Scientist: What catches my eye on this target is a tryptophan in a loop, set between a proline and a histidine. The protein is a bacterial Rieske (2Fe-2S) protein, whose family holds an iron-sulfur cluster with cysteines and histidines. Before we get to numbers, here are the sequences.

Target, possibly one domain of the full protein: MTSRSRPITLARSDEVEEGSLCGRWVGQHCIVLTRHEGQLRAFLSACPHRKAELATGKLHEGVLTCPWHGWRFDIATGRGLTNPHAKLEFFPVVEEKGEVTVWIPDHLLPWES

Starting binder, a 79-residue minibinder: QSMASVLAETKRIMKKLLAEIKKNGIKDTAIIVDIVEEAWESFVSRNPFSKEMKARVRLSMQKYAVKFLDKNGLEPPHQ

In silico complex, binder last:
Amino acid sequence: MTSRSRPITLARSDEVEEGSLCGRWVGQHCIVLTRHEGQLRAFLSACPHRKAELATGKLHEGVLTCPWHGWRFDIATGRGLTNPHAKLEFFPVVEEKGEVTVWIPDHLLPWES
Amino acid sequence: QSMASVLAETKRIMKKLLAEIKKNGIKDTAIIVDIVEEAWESFVSRNPFSKEMKARVRLSMQKYAVKFLDKNGLEPPHQ
């Protein structure tokens, strides 16, 4: 069985600029929104290395660099450049009528305390 | 404890911590990262913060630390 996801509107389209990193909270998890070559991306802010917040990182020429330990990722694919076995945790994202909506898996939602 | 008051206290902690790092001439980014992570652990261990509050404090601390690294021309350690 696939895990369930639900759509959550996290930003207006004009808040997600090309090459910027826009963090939005869903419970205890930060979701990063960005545009790269016009393509919208949504991914978990916690770096797969040691969970540093990628929302505070740098995105330059399609390469996202973690601010803490310097791990690098290809923003188009999510693939690790520093460690090819690591990857960004992408979520499906859509843009409609000026709103950015992300499909967040149930296990990241704040229904459990 | 409101989120706003906790984030204000986080700012005070980080301003003092980063000023000490600069005063002592610490430029090794790996050491700075360890110091900040220890400060986060210390702060959250002394307070009954929810998981959400702990996460927000951590991101806030990282924002101040990254700004400090950038301002002083320091880069993340290579892994």

Colleague: That tryptophan is the target's W68, and much of the binder gathers around it. Helix 2 of the binder brings V33, V36 and E37 to it, and helix 3 brings Q62 and A65. The rest of helix 3 runs over the target's W25, G27, Q28, E53 and T56, while the binder's C-terminal tail lies near the target's P67 and H69. Bear in mind that structures and outcomes alike are computed predictions here, not measurements.

Scientist: Then the starting design is our first template. Tell me if H78N compromises binding.

Colleague: No, binding is predicted to stay intact, at about the template's level, so the template stays as it is. H78 sits in the binder's C-terminal tail and only grazes the target's H69. N78 does the same, although the neighbouring P77 loses its own contact with H69. Presumably one polar side chain replaces another where little depends on it.

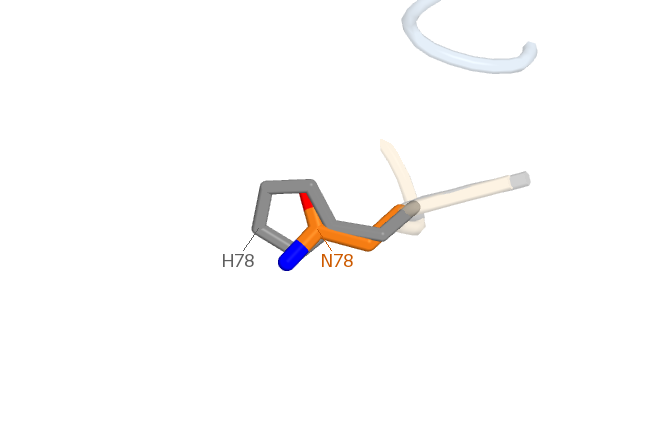
Close-up of H78N, with the old side chain in gray and the new one in orange; no target residue is close enough to be drawn in blue. These views use one predicted model apiece and draw its polar contacts as dashes; a bond that most other predictions lack is treated as absent in the text.

Scientist: Would you be able to tell me whether V36I+E37Q+L59A damages the interface between this binder and the target?

Colleague: Yes, the interface likely suffers, and by a large margin; the template is kept. In the template, V36 rests against the target's W68, E37 hydrogen-bonds to that same residue, and L59 on helix 3 covers the target's W25, E53 and T56. The variant has no reliable predicted placement, so its new contacts can't be read. L59A removes most of a greasy side chain and E37Q removes a charge, but nothing here separates the three substitutions.

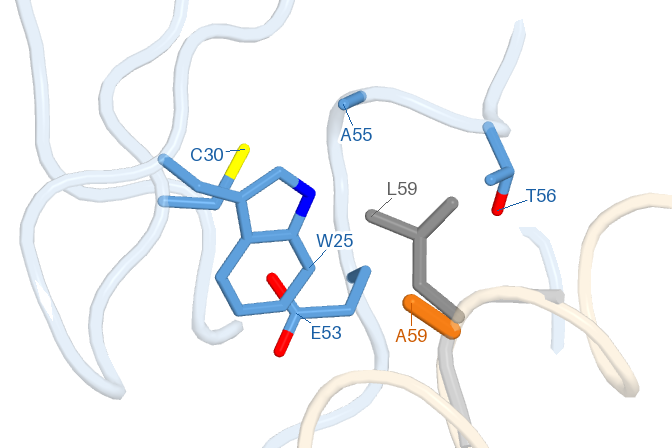
Close-up of L59A, with the target's W25, C30, E53, A55 and T56.

Scientist: Does Q62D sacrifice binding strength?

Colleague: Yes, much of the predicted strength is sacrificed, and the template stands. Q62, on helix 3, uses its side chain to hydrogen-bond to the backbone of the target's E53, and it also lies against E53 and W68. With D62 the predicted complex is no longer dependable. A likely reason is that aspartate is shorter and brings a negative charge close to the target's own acidic E53.

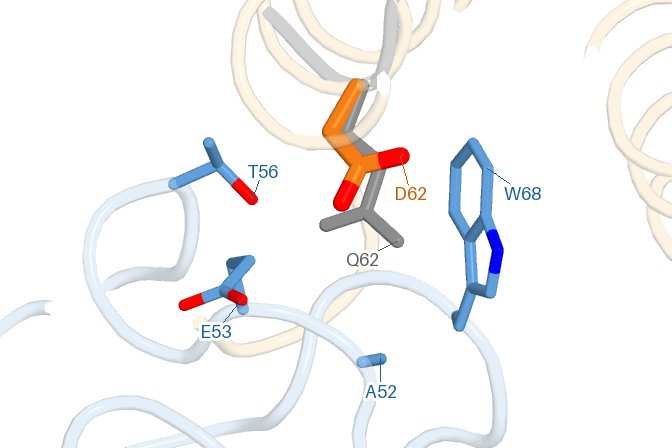
Close-up of Q62D, the variant laid onto the earlier design's pose, with the target's A52, E53, T56 and W68.

Scientist: Next is R56L, also on helix 3. Does it compromise binding?

Colleague: Yes, binding is predicted to be heavily compromised, so R56 stays. In the template, R56 lies against the target's W25. Leucine is greasy enough to sit by a tryptophan, yet the predicted pose isn't trustworthy. The inference is that this spot needs arginine's length or charge, though the single contact with W25 doesn't fully explain so large a drop.

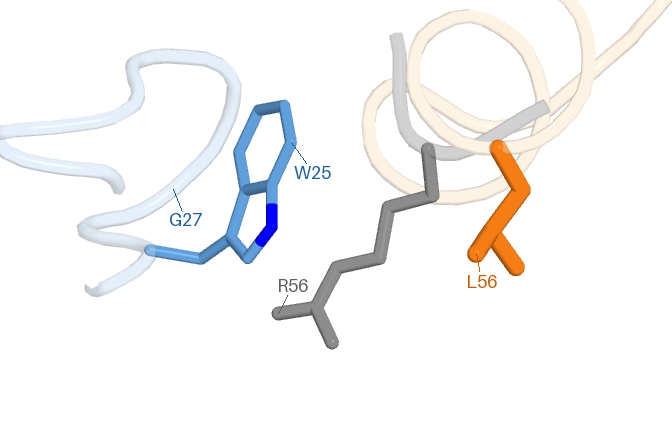
Close-up of R56L, with the target's W25 and G27.

Scientist: Does K63Q damage the interface?

Colleague: No, the interface likely holds, level with the template, which is unchanged. K63, further along helix 3, touches the target's T56, and Q63 keeps only a light contact there. The hydrogen bond from the binder's R58 to the backbone of the target's K51 also disappears. Since the ranking hardly moves, the positive charge at 63 is probably not essential.

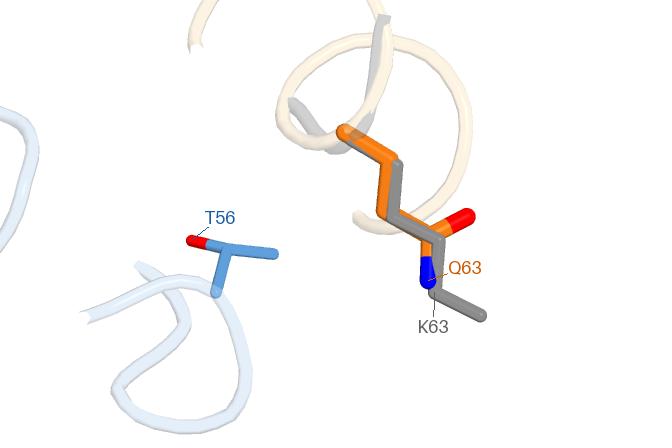
Close-up of K63Q, with the target's T56.

Scientist: Is strength sacrificed with V36S+Q62F?

Colleague: Yes, a great deal of it, according to the predictions; neither substitution is carried forward. V36 gives the target's W68 a greasy neighbour, and Q62 holds the backbone of the target's E53. Serine is small and polar, while phenylalanine can't make a side-chain hydrogen bond. Either loss could matter, and the pair doesn't tell us which does. The variant's own pose is too uncertain to help.

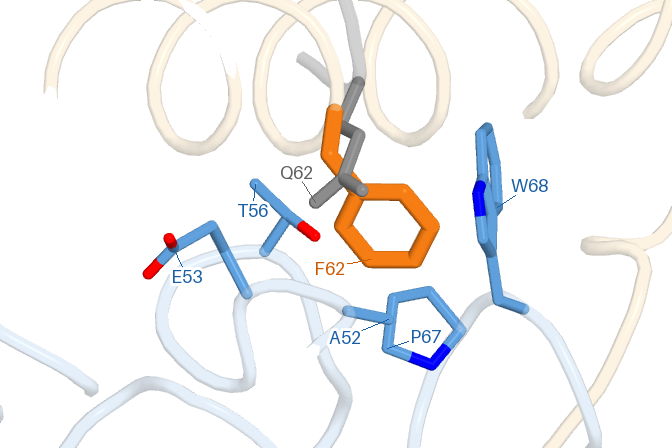
Close-up of Q62F, the variant laid onto the earlier design's pose, with the target's A52, E53, T56, P67 and W68.

Scientist: Back to position 56, this time with an aromatic. Tell me if R56Y compromises binding.

Colleague: Yes, severely, by prediction, and R56 remains in the template. Tyrosine might be expected to suit the target's W25, which R56 covers, but no dependable complex is predicted. Leucine and tyrosine are both uncharged, so arginine's positive charge looks like part of what this position needs.

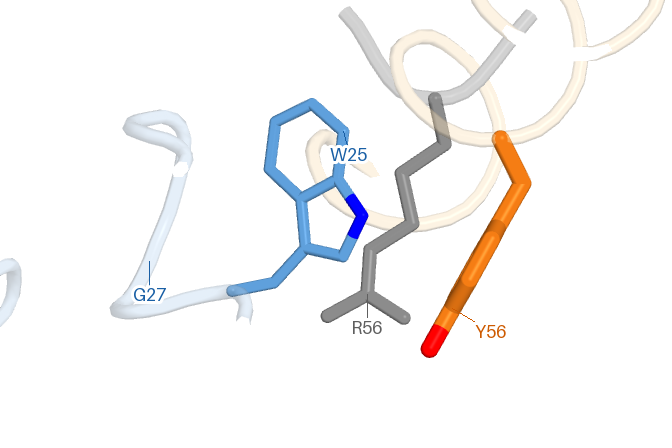
Close-up of R56Y, with the target's W25 and G27.

Scientist: Would E52K+R58D harm the interface?

Colleague: Yes, it likely suffers badly, and the template is kept. E52 sits on helix 3 against the target's G27, and R58 hydrogen-bonds through its side chain to the backbone of the target's K51. The variant flips both charges at once, and its predicted placement can't be relied on. The charge reversals are the plausible cause, with the blame left unassigned between them.

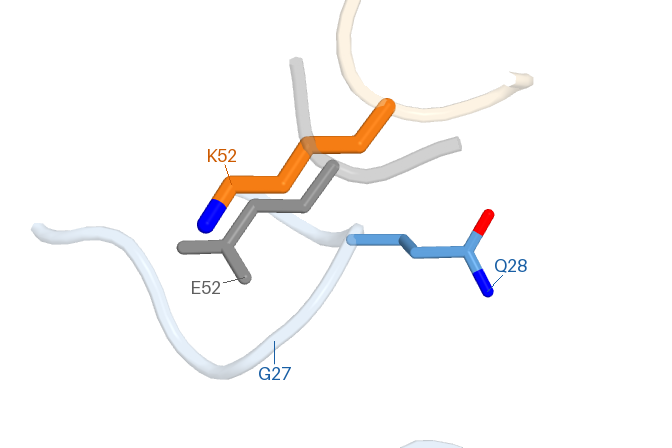
Close-up of E52K, with the target's G27 and Q28.

Scientist: And K51R+Q62L, does that cost binding strength?

Colleague: Yes, predicted strength falls sharply, so the template doesn't change. The binder's K51 lies against the target's Q28, and arginine would keep its positive charge. Leucine at 62, however, can't make the hydrogen bond to the backbone of the target's E53. That makes Q62L the likelier culprit, but K51R isn't tried alone and the new contacts are unreadable.

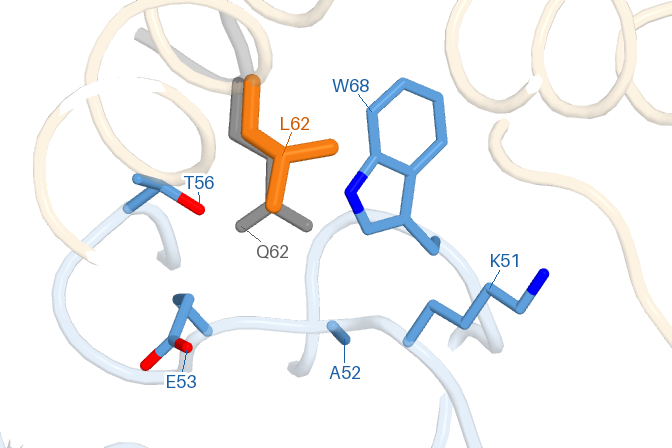
Close-up of Q62L, with the target's K51, A52, E53, T56 and W68.

Scientist: Now two phenylalanines on helix 3. Does E52F+L59F compromise binding?

Colleague: No, it is predicted to strengthen it, and both substitutions enter the template. E52 touches only the target's G27, while F52 reaches G27, Q28 and P110. F59 keeps L59's contacts with the target's W25, E53 and T56 and adds A55. In the tail, P76 gains the target's G70, while P77 loses W68 and Q79 loses H69. Larger aromatic side chains probably cover more of the surface, but the pair alone doesn't say which one matters.

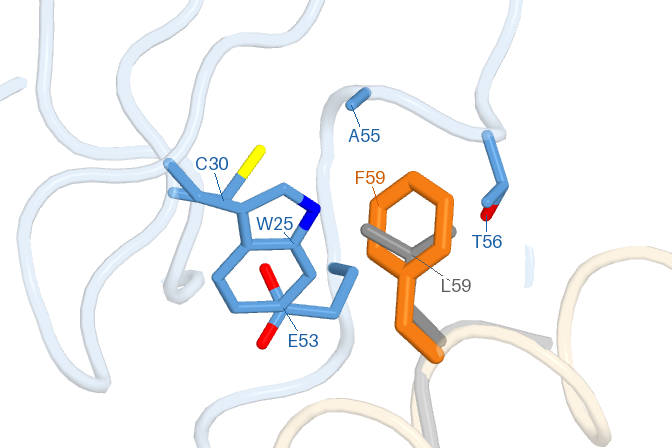
Close-up of L59F, with the target's W25, C30, E53, A55 and T56.

Scientist: From that new template, does F52H+A55S+Q79F damage the interface?

Colleague: Yes, likely by a wide margin, so F52, A55 and Q79 all stay. F52 covers the target's G27, Q28 and P110, A55 nestles against W25 and Q28, and Q79 in the tail touches T82. No trustworthy pose emerges for the variant. Two of the changes make greasy spots on helix 3 more polar, which may hurt, but the three can't be told apart.

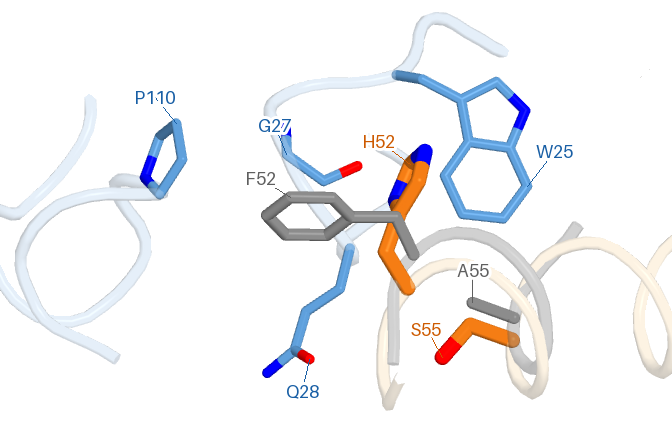
Close-up of F52H and A55S, with the target's W25, G27, Q28 and P110.

Scientist: Does R56M+F59V+Q62R sacrifice strength?

Colleague: Yes, the predicted loss is large, and the template holds. R56 covers the target's W25, F59 spans W25, E53, A55 and T56, and Q62 contacts A52, E53 and W68 while bonding to E53's backbone. Methionine drops the charge at 56, valine is much smaller than phenylalanine, and arginine adds bulk and charge at 62. Any of these could be to blame, and the uncertain pose doesn't narrow it down.

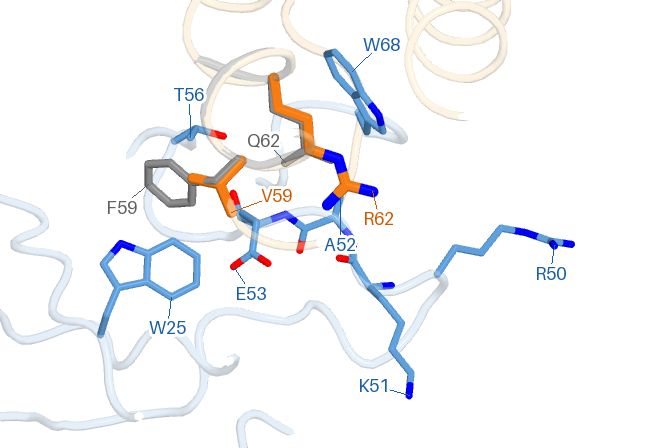
Close-up of F59V and Q62R, the variant laid onto the earlier design's pose, with the target's W25, R50, K51, A52, E53, T56 and W68.

Scientist: A smaller step, then: tell me if A65V compromises binding.

Colleague: Yes, binding is predicted to be weaker, though the loss is not among the large ones; A65 stays. Both alanine and valine on helix 3 touch the target's W68. E37 and P77 even gain contact with W68, and Q79 with H69, while P76 loses G70. The contacts don't explain the drop. Valine's extra size in a close-fitting spot is a possible reason.

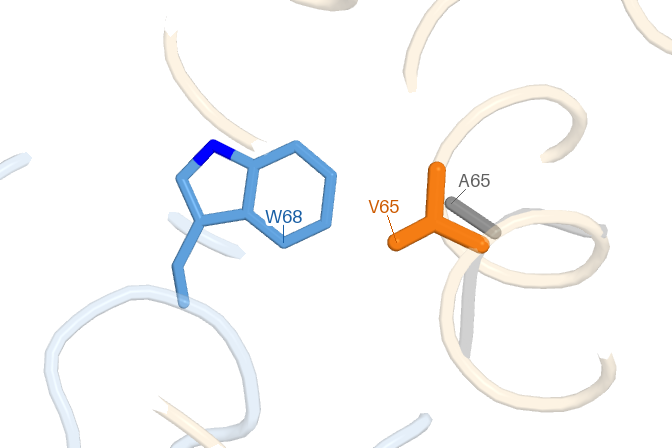
Close-up of A65V, with the target's W68.

Scientist: Would F52E, which restores the starting residue there, hurt the interface?

Colleague: No, it likely holds at about the template's level, and F52 is retained. E52 keeps the contact with the target's G27 but gives up Q28 and P110. This variant differs from the starting design only by L59F, so it isolates that substitution: F59 probably accounts for most of the earlier gain, and F52 for little.

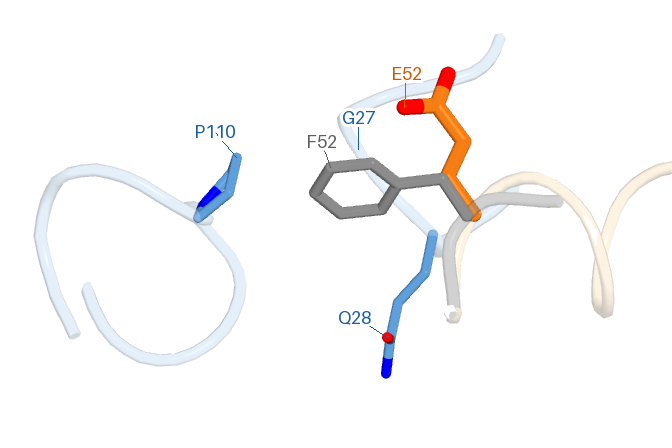
Close-up of F52E, with the target's G27, Q28 and P110.

Scientist: Does R56D+H78Y sacrifice binding strength?

Colleague: Yes, heavily, the predictions say, so the template is unchanged. R56 lies against the target's W25, and H78 in the tail barely meets G70. Aspartate reverses the charge at 56, where neutral replacements already fare badly, so it is the likelier cause. H78Y isn't isolated, and the variant's pose is unreliable.

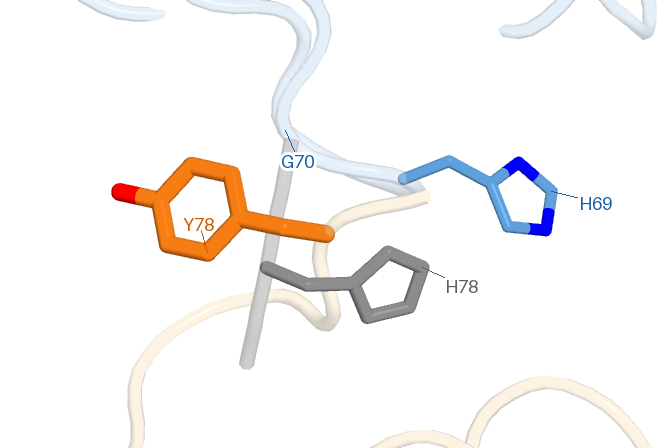
Close-up of H78Y, with the target's H69 and G70.

Scientist: Tell me if R56Y+Q62V compromises binding.

Colleague: Yes, strongly, by prediction, and both original residues stay. R56Y already fails alone, losing the charged side chain beside the target's W25. Valine at 62 also can't hydrogen-bond to the backbone of the target's E53, as Q62 does. How much Q62V adds to the damage is unclear, since no firm pose comes out.

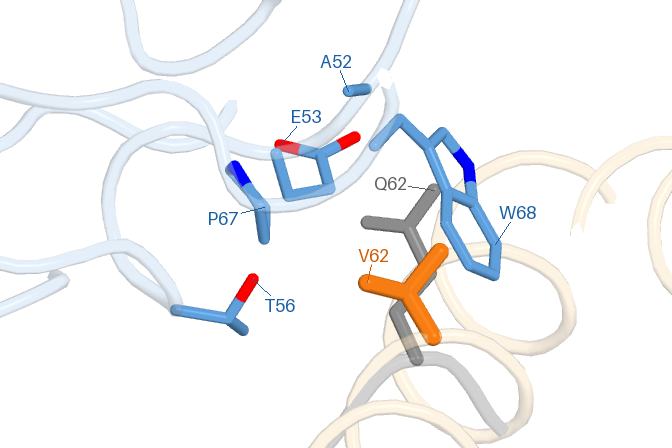
Close-up of Q62V, with the target's A52, E53, T56, P67 and W68.

Scientist: Would K16R+E37D+H78N damage the interface between binder and target?

Colleague: No, it likely benefits, and all three substitutions join the template. E37 hydrogen-bonds to the target's W68; D37 keeps that bond and also rests against the ring-bearing side chain's residue. K16, on helix 1, has no steady target contact before or after, and N78 only brushes H69. In the tail, the backbones of P77 and Q79 now hydrogen-bond to those of G70 and H69, and P77 touches W68, while Q62 loses its packing on E53 and P76 its contact with G70. A shorter acid at 37 may fit better, but the gain belongs to the trio.

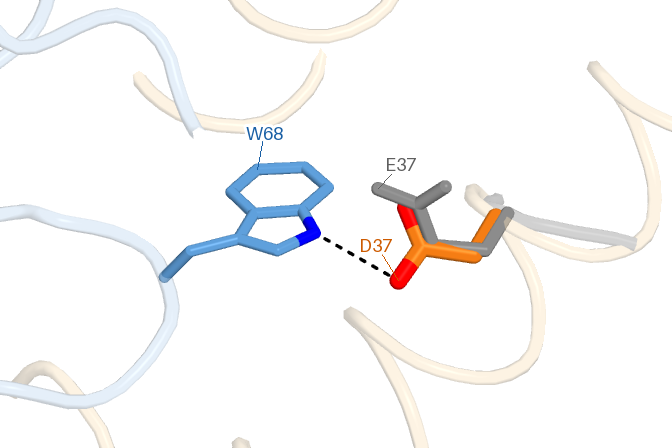
Close-up of E37D, with the target's W68.

Scientist: Does L69F, near the end of helix 3, sacrifice strength?

Colleague: No, predicted strength improves, and F69 enters the template. Both L69 and F69 only skim the target's P67, and no other contact changes, so the contacts don't explain the gain. Phenylalanine's larger greasy surface may help, but that is a guess.

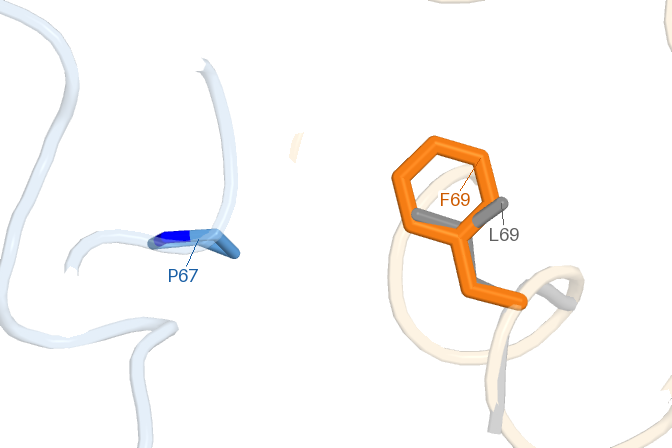
Close-up of L69F, with the target's P67.

Scientist: Which design stands as the overall best?

Colleague: This last template, carrying K16R+E37D+E52F+L59F+L69F+H78N. It is predicted to be far better than the starting design, with a confident interface, though whether it really binds is unknown.

Final design: QSMASVLAETKRIMKRLLAEIKKNGIKDTAIIVDIVDEAWESFVSRNPFSKFMKARVRFSMQKYAVKFFDKNGLEPPNQ

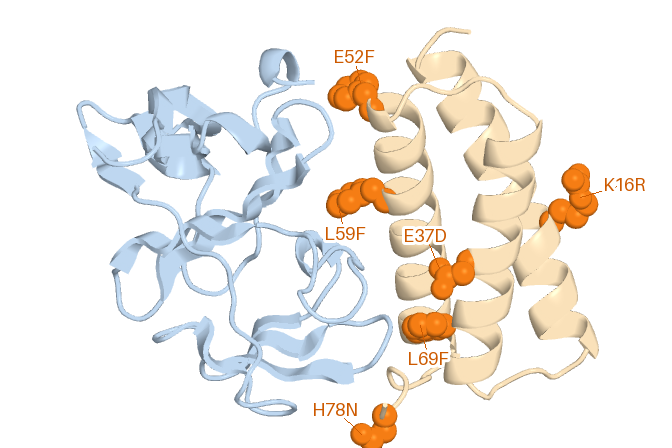
The whole final complex, target in pale blue and binder in pale orange, with the side chains that differ from the start as orange spheres.

Scientist: So what does this target want from a binder?

Colleague: The predictions favor a snug, mostly greasy cover for the target's W68, with V33, V36 and A65 beside it and an acid at 37. Keep 65 small, since valine is predicted to be worse there. The case for V36 and for the acid rests partly on combined variants, so hold it more loosely.

At 59, they favor a large aromatic over the target's W25, E53, A55 and T56; leucine is weaker, and alanine and valine appear only in failing combinations. At 56, keep arginine beside W25: leucine and tyrosine each fail alone, and methionine and aspartate fail in company. At 62, keep glutamine for its bond to the backbone of the target's E53. Aspartate fails alone, and every other replacement sits in a failing combination.

Positions 52, 63 and 78 are more forgiving. Phenylalanine and glutamate do about equally well at 52, glutamine is tolerated at 63, and asparagine at 78. Phenylalanine at 69 is favored, for reasons the contacts don't show. R58, which bonds to the target's backbone, and D70, which forms a salt bridge with the target's K58, look worth keeping, but R58 is changed only alongside E52 and D70 never, so that advice rests mostly on their contacts. Above all, avoid losing the charge at 56, the amide at 62 or the bulk at 59.